Designing a minibinder against protein-L-isoaspartate O-methyltransferase

The target is a bacterial protein-L-isoaspartate O-methyltransferase, an enzyme that helps repair damaged proteins. The site combines a helix, largely hydrophobic strands and neighboring loops.

Target sequence: MTEKLGIRPGDKVLEIGTGSGYQAAILSRLARVVYTIEIVEPLCREAAATLGRLGFSNVEVRCGDGFVGWPEEAPFDAIMLTASPENIPNPLVEQLAPGGRMILPLGGHYQELVLIQRSLEGQLSRRELIPVRFVPMTGEAETR

Starting binder, 69 residues: SPEERLFQPKNLGLFMMRILFSEAPSLSEEEKEEAREFLDEEFEELAEEYREELGDEKFDEYYSNLFGR

This is the structural model for those sequences.
């Protein structure tokens, strides 16, 4: 096991769409702490068990709707969505720290990867990066 | 489909993380470089499987779009 990144005072990260937990495990190597949310309850429980068994102690898993974020632990330095919402979820933007970044697939048939940044002064900017194709985000995101 | 496998979260997740951590004001330039190297190594482990599935031409096009090369 390599500790290439050393001790990290670094980022608090929110991931929307835990899935198997693979990405949360990778994020745990890059961040101070990872919060990850999965709406499909059996996947959520399985991912939480796997991450715990494998010793990823800086990862917290919540079963629930990722659209609302994780207000109890907000703000976040980085937010990553692995499913495409209909629109940018305002609650997640509100949970973004000064200097924070949020990356998500956005759009219908022709999706683009979008980067949203909040400046240290609190100003938001948006940048379209590349075309992508992710699965649709479910839950509150389907109607908002 | 082959395109759906290419766009699976773990394939694009490493690219997204690369962008997120390159923009992290909490990290020094050295720490950002370490994160990039780590993520590039993780992607290289995935790359052989995708190259075999997609063929060289399509893989090189996709890689260039993801990493700006």
């Amino acid at each position: 096991m390599t500790e290439k990144l050393g001790i990290r005072p670094g980022d608090k990260v929110l991931e929307i769409g835990t899935g198997s937990g693979y990405q949360a495990a990778i994020l745990s190597r890059l961040a101070r702490v990872v919060y990850t949310i999965e709406i499909v309850e059996p996947l959520c429980r399985e991912a939480a068990a796997t991450l715990g068994r494998l010793g990823f102690s800086n990862v917290e898993v919540r079963c629930g709707d990722g659209f609302v974020g994780w207000p109890e632990e907000a703000p976040f330095d980085a937010i990553m969505l692995t499913a495409s919402p209909e629109n940018i979820p305002n609650p997640l933007v509100e949970q973004l720290a000064p200097g924070g970044r949020m990356i998500l697939p956005l759009g219908g048939h022709y999706q683009e990867l979008v980067l949203i940044q909040r400046s240290l002064e609190g100003q938001l900017s948006r940048r379209e990066l590349i075309p992508v194709r992710f699965v649709p985000m479910t839950g509150e995101a389907e109607t908002r | 489909s082959p395109e759906e496998r290419l766009f699976q979260p773990k394939n694009l997740g490493l690219f997204m993380m690369r962008i997120l951590f390159s923009e992290a004001p909490s990290l020094s330039e050295e720490e950002k470089e370490e994160a990039r190297e780590f993520l590039d190594e993780e992607f290289e482990e995935l790359a052989e499987e995708y190259r075999e599935e997609l063929g060289d031409e399509k893989f090189d096009e996709y890689y260039s779009n993801l990493f700006g090369r």

The binder's first helix supplies most of the starting contacts. Each design modifies the best so far, called the reference, and residues belong to the binder unless marked as the target's. All structures and binding effects here are computed and would need checking by experiment.

1. Valine goes in place of Ala24, which grazes target Asp11 and Arg101, and arginine in place of Glu42, which touches target Ile26. This variant is predicted to bind less tightly than the reference. It has no reliable pose, leaving the cause open.

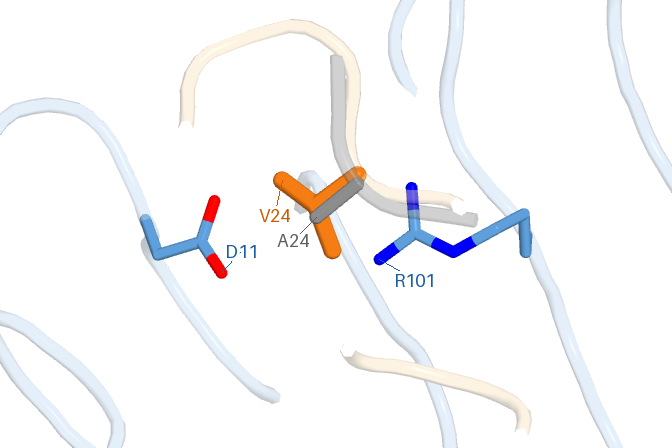
Valine in place of Ala24 near target Asp11 and Arg101, with the old side chain gray, the new orange and the target blue. These views use one predicted model apiece and draw its polar contacts as dashes; a bond that most other predictions lack is treated as absent in the text.

2. Arginine goes in place of Phe21, which rests on target Leu27 and Leu30, and threonine in place of Leu46, which brushes target Tyr22. Affinity will probably fall sharply. No dependable pose emerges; a charge plausibly suits those leucines poorly.

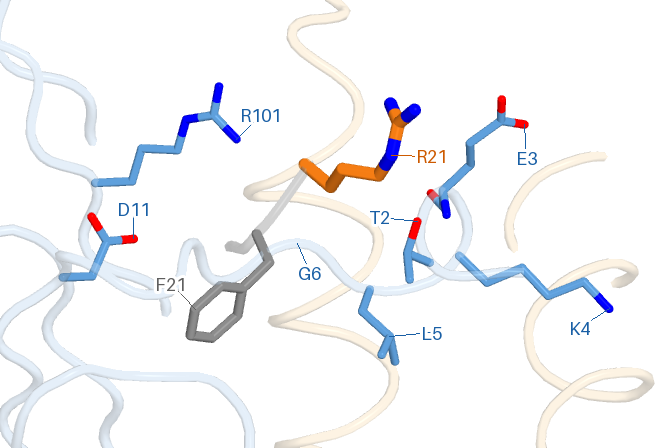
Arginine in place of Phe21, with target Asp11 and Arg101.

3. Phenylalanine goes in place of Lys10, which touches target Tyr22, and tyrosine in place of Phe21, on the target's leucine pair. The modelled interaction is about as strong as the reference's, which is retained. The pose shifts: Phe10 makes no lasting contact, while Tyr21 keeps target Leu30, suggesting that another aromatic ring is tolerated.

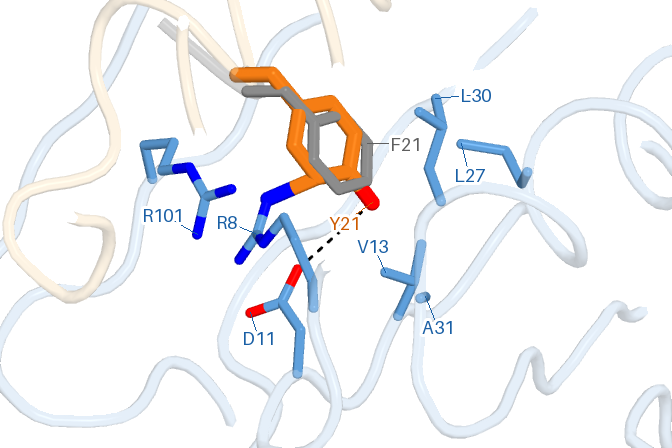
Tyrosine in place of Phe21, with target Leu27 and Leu30.

4. Tyrosine goes in place of Phe15, against target Leu113 and Ile130, and valine in place of Ile19, against target Ile103 and Leu115. This variant is predicted to bind more tightly and becomes the reference. Both positions keep their partners, Val19 adds target Leu129, and Phe21 reaches target Asp11. The smaller valine may seat the helix better on the strands, though either swap could be responsible.

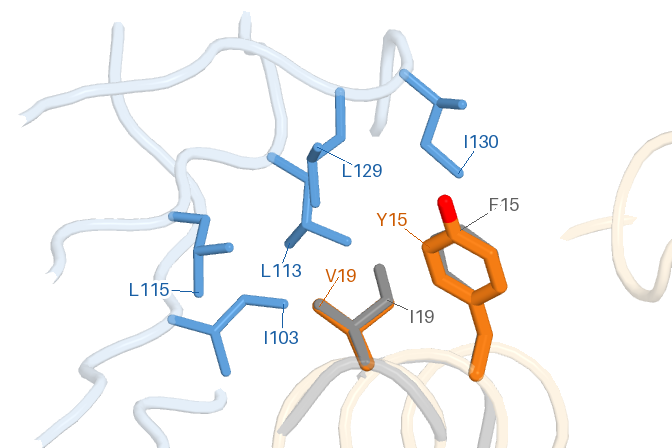
Tyrosine and valine in place of Phe15 and Ile19, with target Leu113, Leu115 and Leu129.

5. Phenylalanine returns in place of Tyr15, on target Leu113 and Ile130, with tyrosine in place of Leu39, on target Leu30. Affinity will probably drop steeply. The binder cannot be reliably placed. Since the starting design accommodates Phe15, crowding by Tyr39 is the likelier cause.

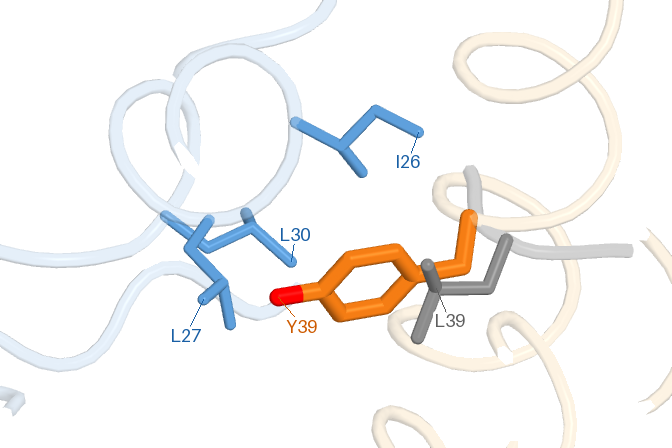
Tyrosine in place of Leu39, with target Ile26, Leu27 and Leu30.

6. Glutamate goes in place of first-helix Pro9, and glutamine in place of terminal Arg69; neither original holds a target contact. The computed interaction is stronger, making this the reference. Gln69 stays free, Glu9 meets target Phe134, and Arg5 engages target Phe134, Met137 and the Val135 backbone. Some contacts lapse, including Glu4's salt bridge to target Arg133. Removing proline may regularize the helix and bring it against this target loop.

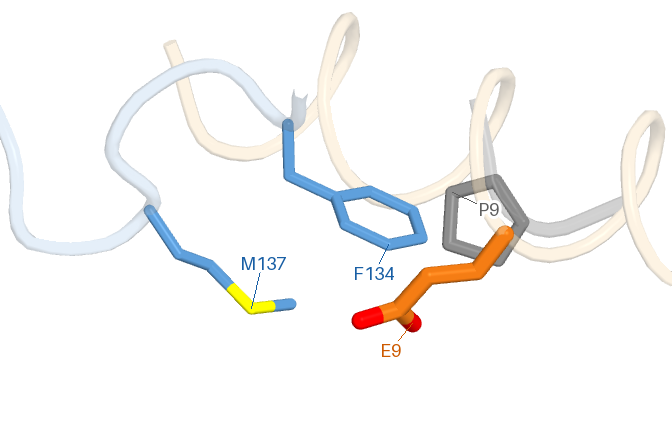
Glutamate in place of Pro9, with target Phe134 and Met137.

7. Isoleucine goes in place of Leu12, which touches target Leu113, Val132 and Phe134, and leucine in place of Met16, on target Met80, Ile103 and Leu113. This variant is predicted to bind less tightly. Leu16 retains those partners, but Ile12 keeps only target Phe134, so branching near the backbone may fit poorly there.

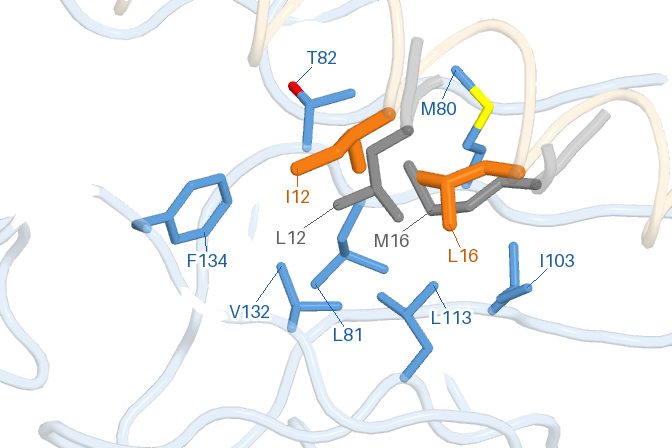
Isoleucine and leucine in place of Leu12 and Met16, with target Met80, Leu113 and Phe134.

8. Lysine goes in place of Phe21, on target Leu27 and Leu30, and valine in place of second-helix Glu34, which lacks a stable target partner. Affinity will probably decrease greatly. No trustworthy pose results, and charge beside the leucines is again the suspect.

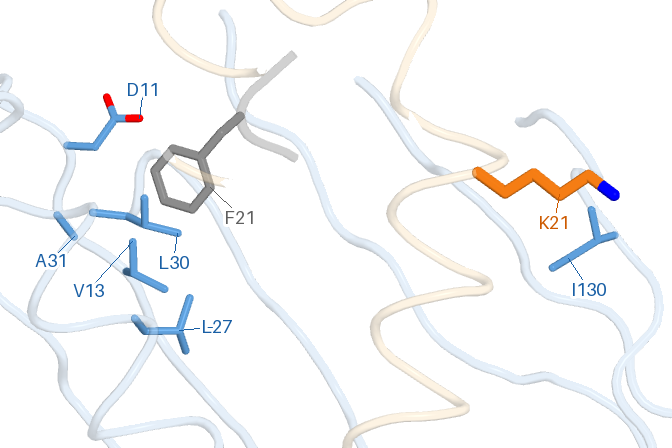
Lysine in place of Phe21, overlaid on the reference pose near target Leu27 and Leu30.

9. Phenylalanine goes in place of Tyr63 and glutamate in place of Asn65, third-helix residues without lasting target contacts. The modelled interaction is weaker. Neither newcomer engages the target, yet Arg5 and Gln8 lose hydrogen bonds to the backbone of target Val135 and Arg133, suggesting an indirect effect.

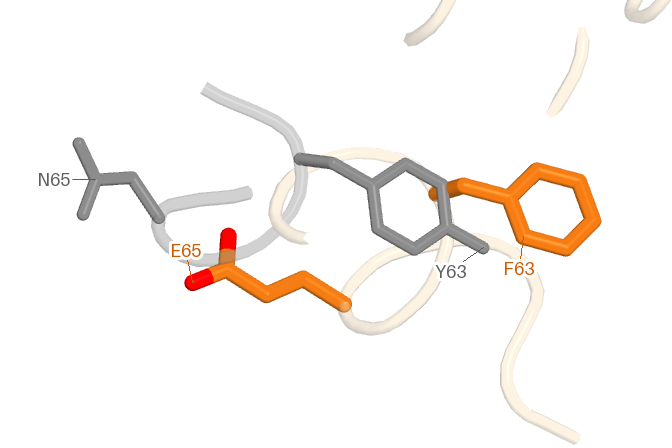
Phenylalanine and glutamate in place of Tyr63 and Asn65, with the old binder overlaid on the new pose and no target residue nearby.

10. Valine goes in place of Leu14, on target Ile26, and isoleucine in place of Val19, on target Ile103, Leu115 and Leu129. This variant is predicted to bind far less tightly. Val14 only skims the target helix, Ile19 misses target Leu129, and Arg5 loses its loop contacts. Val14 may be too short, though both swaps could contribute.

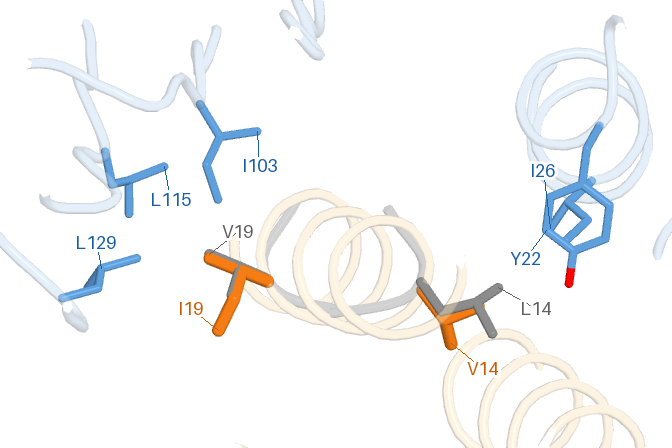
Valine and isoleucine in place of Leu14 and Val19, with target Ile26 and Leu129.

11. Glutamate goes in place of Pro2, which grazes target Met137, and alanine in place of Leu6, which has no regular target partner. Affinity will probably decrease. Neither new residue holds a contact, while Arg5, Gln8 and Glu9 each lose an interaction with the target loop, perhaps because the helix's start settles differently.

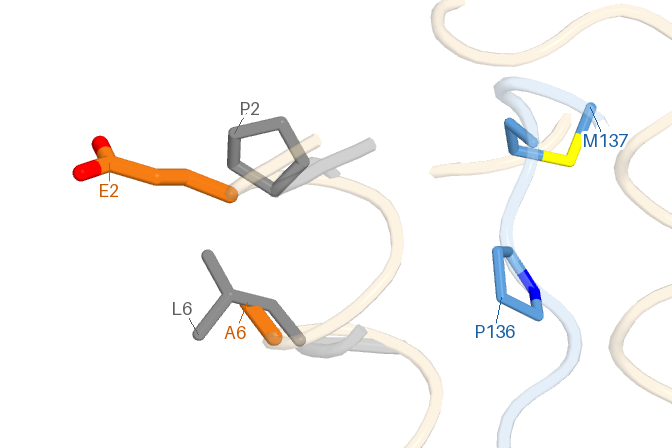
Glutamate and alanine in place of Pro2 and Leu6, with target Pro136 and Met137.

12. Valine goes in place of Glu23, and asparagine in place of Ser64, which sits off the interface. Glu23 touches target Arg101, hydrogen-bonds to target Gln117 and forms a salt bridge with target Arg127. The computed interaction is stronger, and both swaps carry forward. Val23 keeps only target Arg101, and Asn64 stays unengaged. The contacts do not explain the gain, although exposed polar pairs often contribute little because water competes for them.

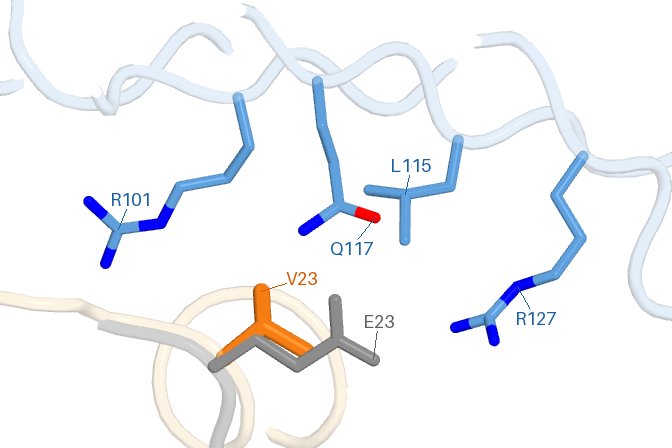
Valine in place of Glu23, with target Arg101, Gln117 and Arg127.

13. Valine goes in place of loop residue Pro25, on target Gly99, and tryptophan in place of Phe38, on target Ile26, Arg29 and Leu30. This variant is predicted to bind much less tightly. Its pose is uncertain; a loosened loop or an oversized ring could be responsible.

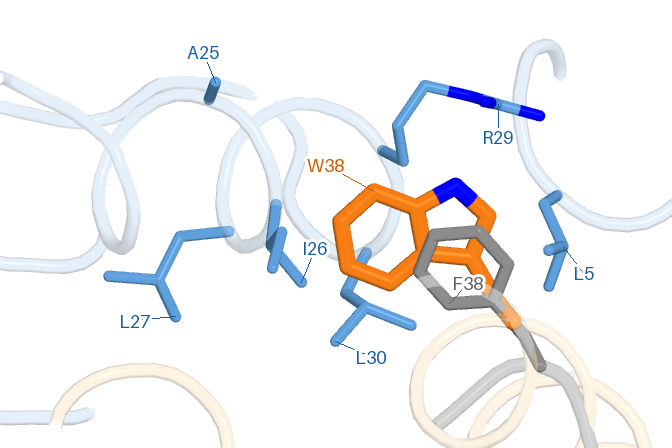
Tryptophan in place of Phe38, overlaid on the reference pose near target Ile26, Arg29 and Leu30.

14. Isoleucine goes in place of Pro2, now without a lasting contact, and tryptophan in place of Gln69, which brushes target Arg133. Affinity will probably fall sharply. No reliable pose emerges, and such sparse terminal contacts do not explain why.

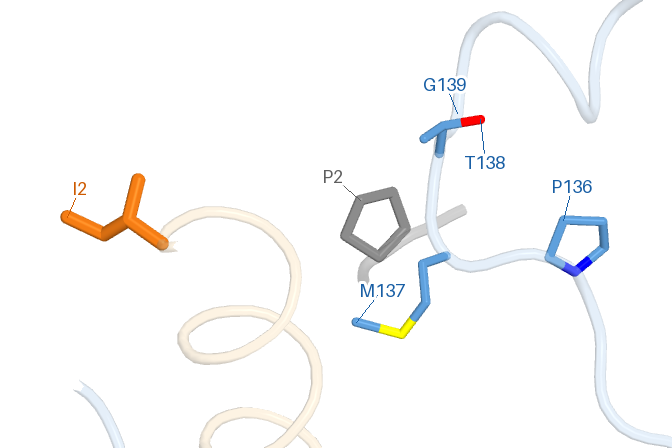
Isoleucine in place of Pro2, overlaid on the reference pose near target Pro136 and Met137.

15. Glycine goes in place of Ser1, which skims target Val135 and Pro136, and serine in place of the unengaged Asn64. The modelled interaction is far weaker. Placement is uncertain; Ser1 may cap the first helix, but its effect is not isolated.

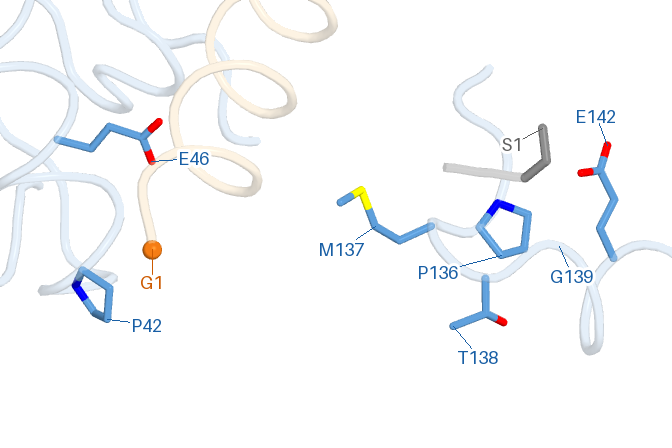
Glycine in place of Ser1, overlaid on the reference pose near target Pro136 and Met137.

16. Histidine goes in place of Lys10, on target Tyr22, and leucine in place of Ala35, which grazes target Leu30. This variant is predicted to bind far less tightly. Without a dependable pose, crowding by leucine and loss of lysine's packing both remain possible.

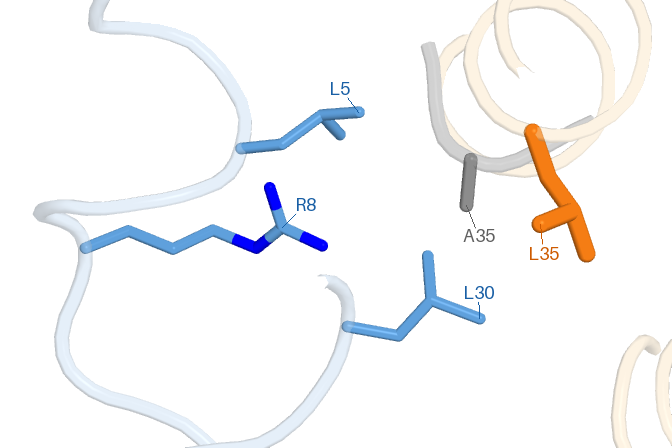
Leucine in place of Ala35, overlaid on the reference pose near target Arg8 and Leu30.

17. Alanine goes in place of Leu12, on target Pro105, Leu113 and Phe134, and leucine in place of Phe21, on target Leu27 and Leu30. Affinity will probably decrease greatly. The binder shifts: Ala12 keeps only target Phe134, Leu21 disengages, and Gln8 loses its hydrogen bonds to the target loop. Both smaller side chains likely leave hydrophobic surface uncovered.

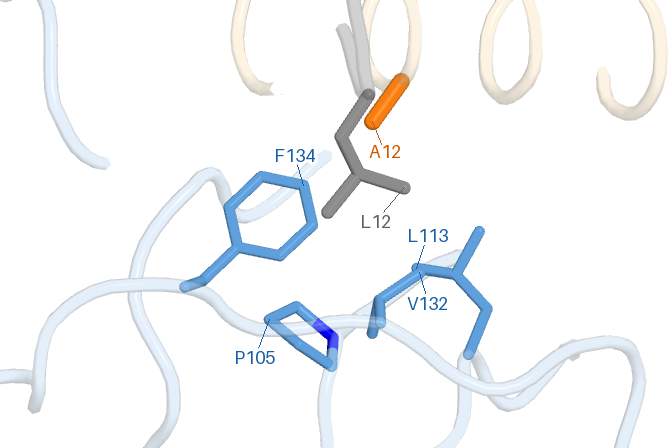
Alanine in place of Leu12, with target Pro105, Leu113 and Phe134.

Design 12 is the best overall, with a confidently modelled interface and far better predicted binding than the start. It carries Glu9, Tyr15, Val19, Val23, Asn64 and Gln69.

Final sequence: SPEERLFQEKNLGLYMMRVLFSVAPSLSEEEKEEAREFLDEEFEELAEEYREELGDEKFDEYYNNLFGQ

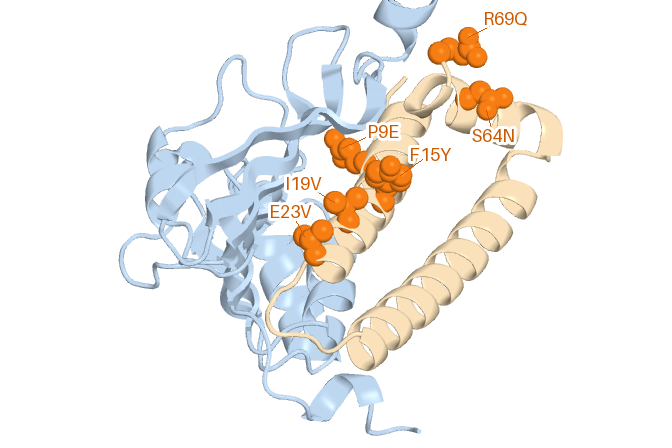
The final complex, with the target pale blue, the binder pale orange and side chains that differ from the start as orange spheres.

The predictions favor a hydrophobic first helix that spans the site. Leu12, Tyr15, Met16, a compact Val19 and Leu20 cover the target's strands, while Leu14, Met17 and an aromatic residue at 21 meet its helix, supported by Phe38 and Leu39. Polar Arg5 and Gln8 hydrogen-bond to the target's loop backbone at Val135 and Arg133, and the favored designs have glutamate rather than proline at 9. Position 23 needs no salt bridge.

The predictions disfavor positive charge at 21, smaller side chains at 12 and 14, and extra bulk at 35, 38 and 39. They also suggest caution at the chain ends and in the third helix, even where contacts are sparse. Because the swaps come in pairs, each single-position preference remains an inference.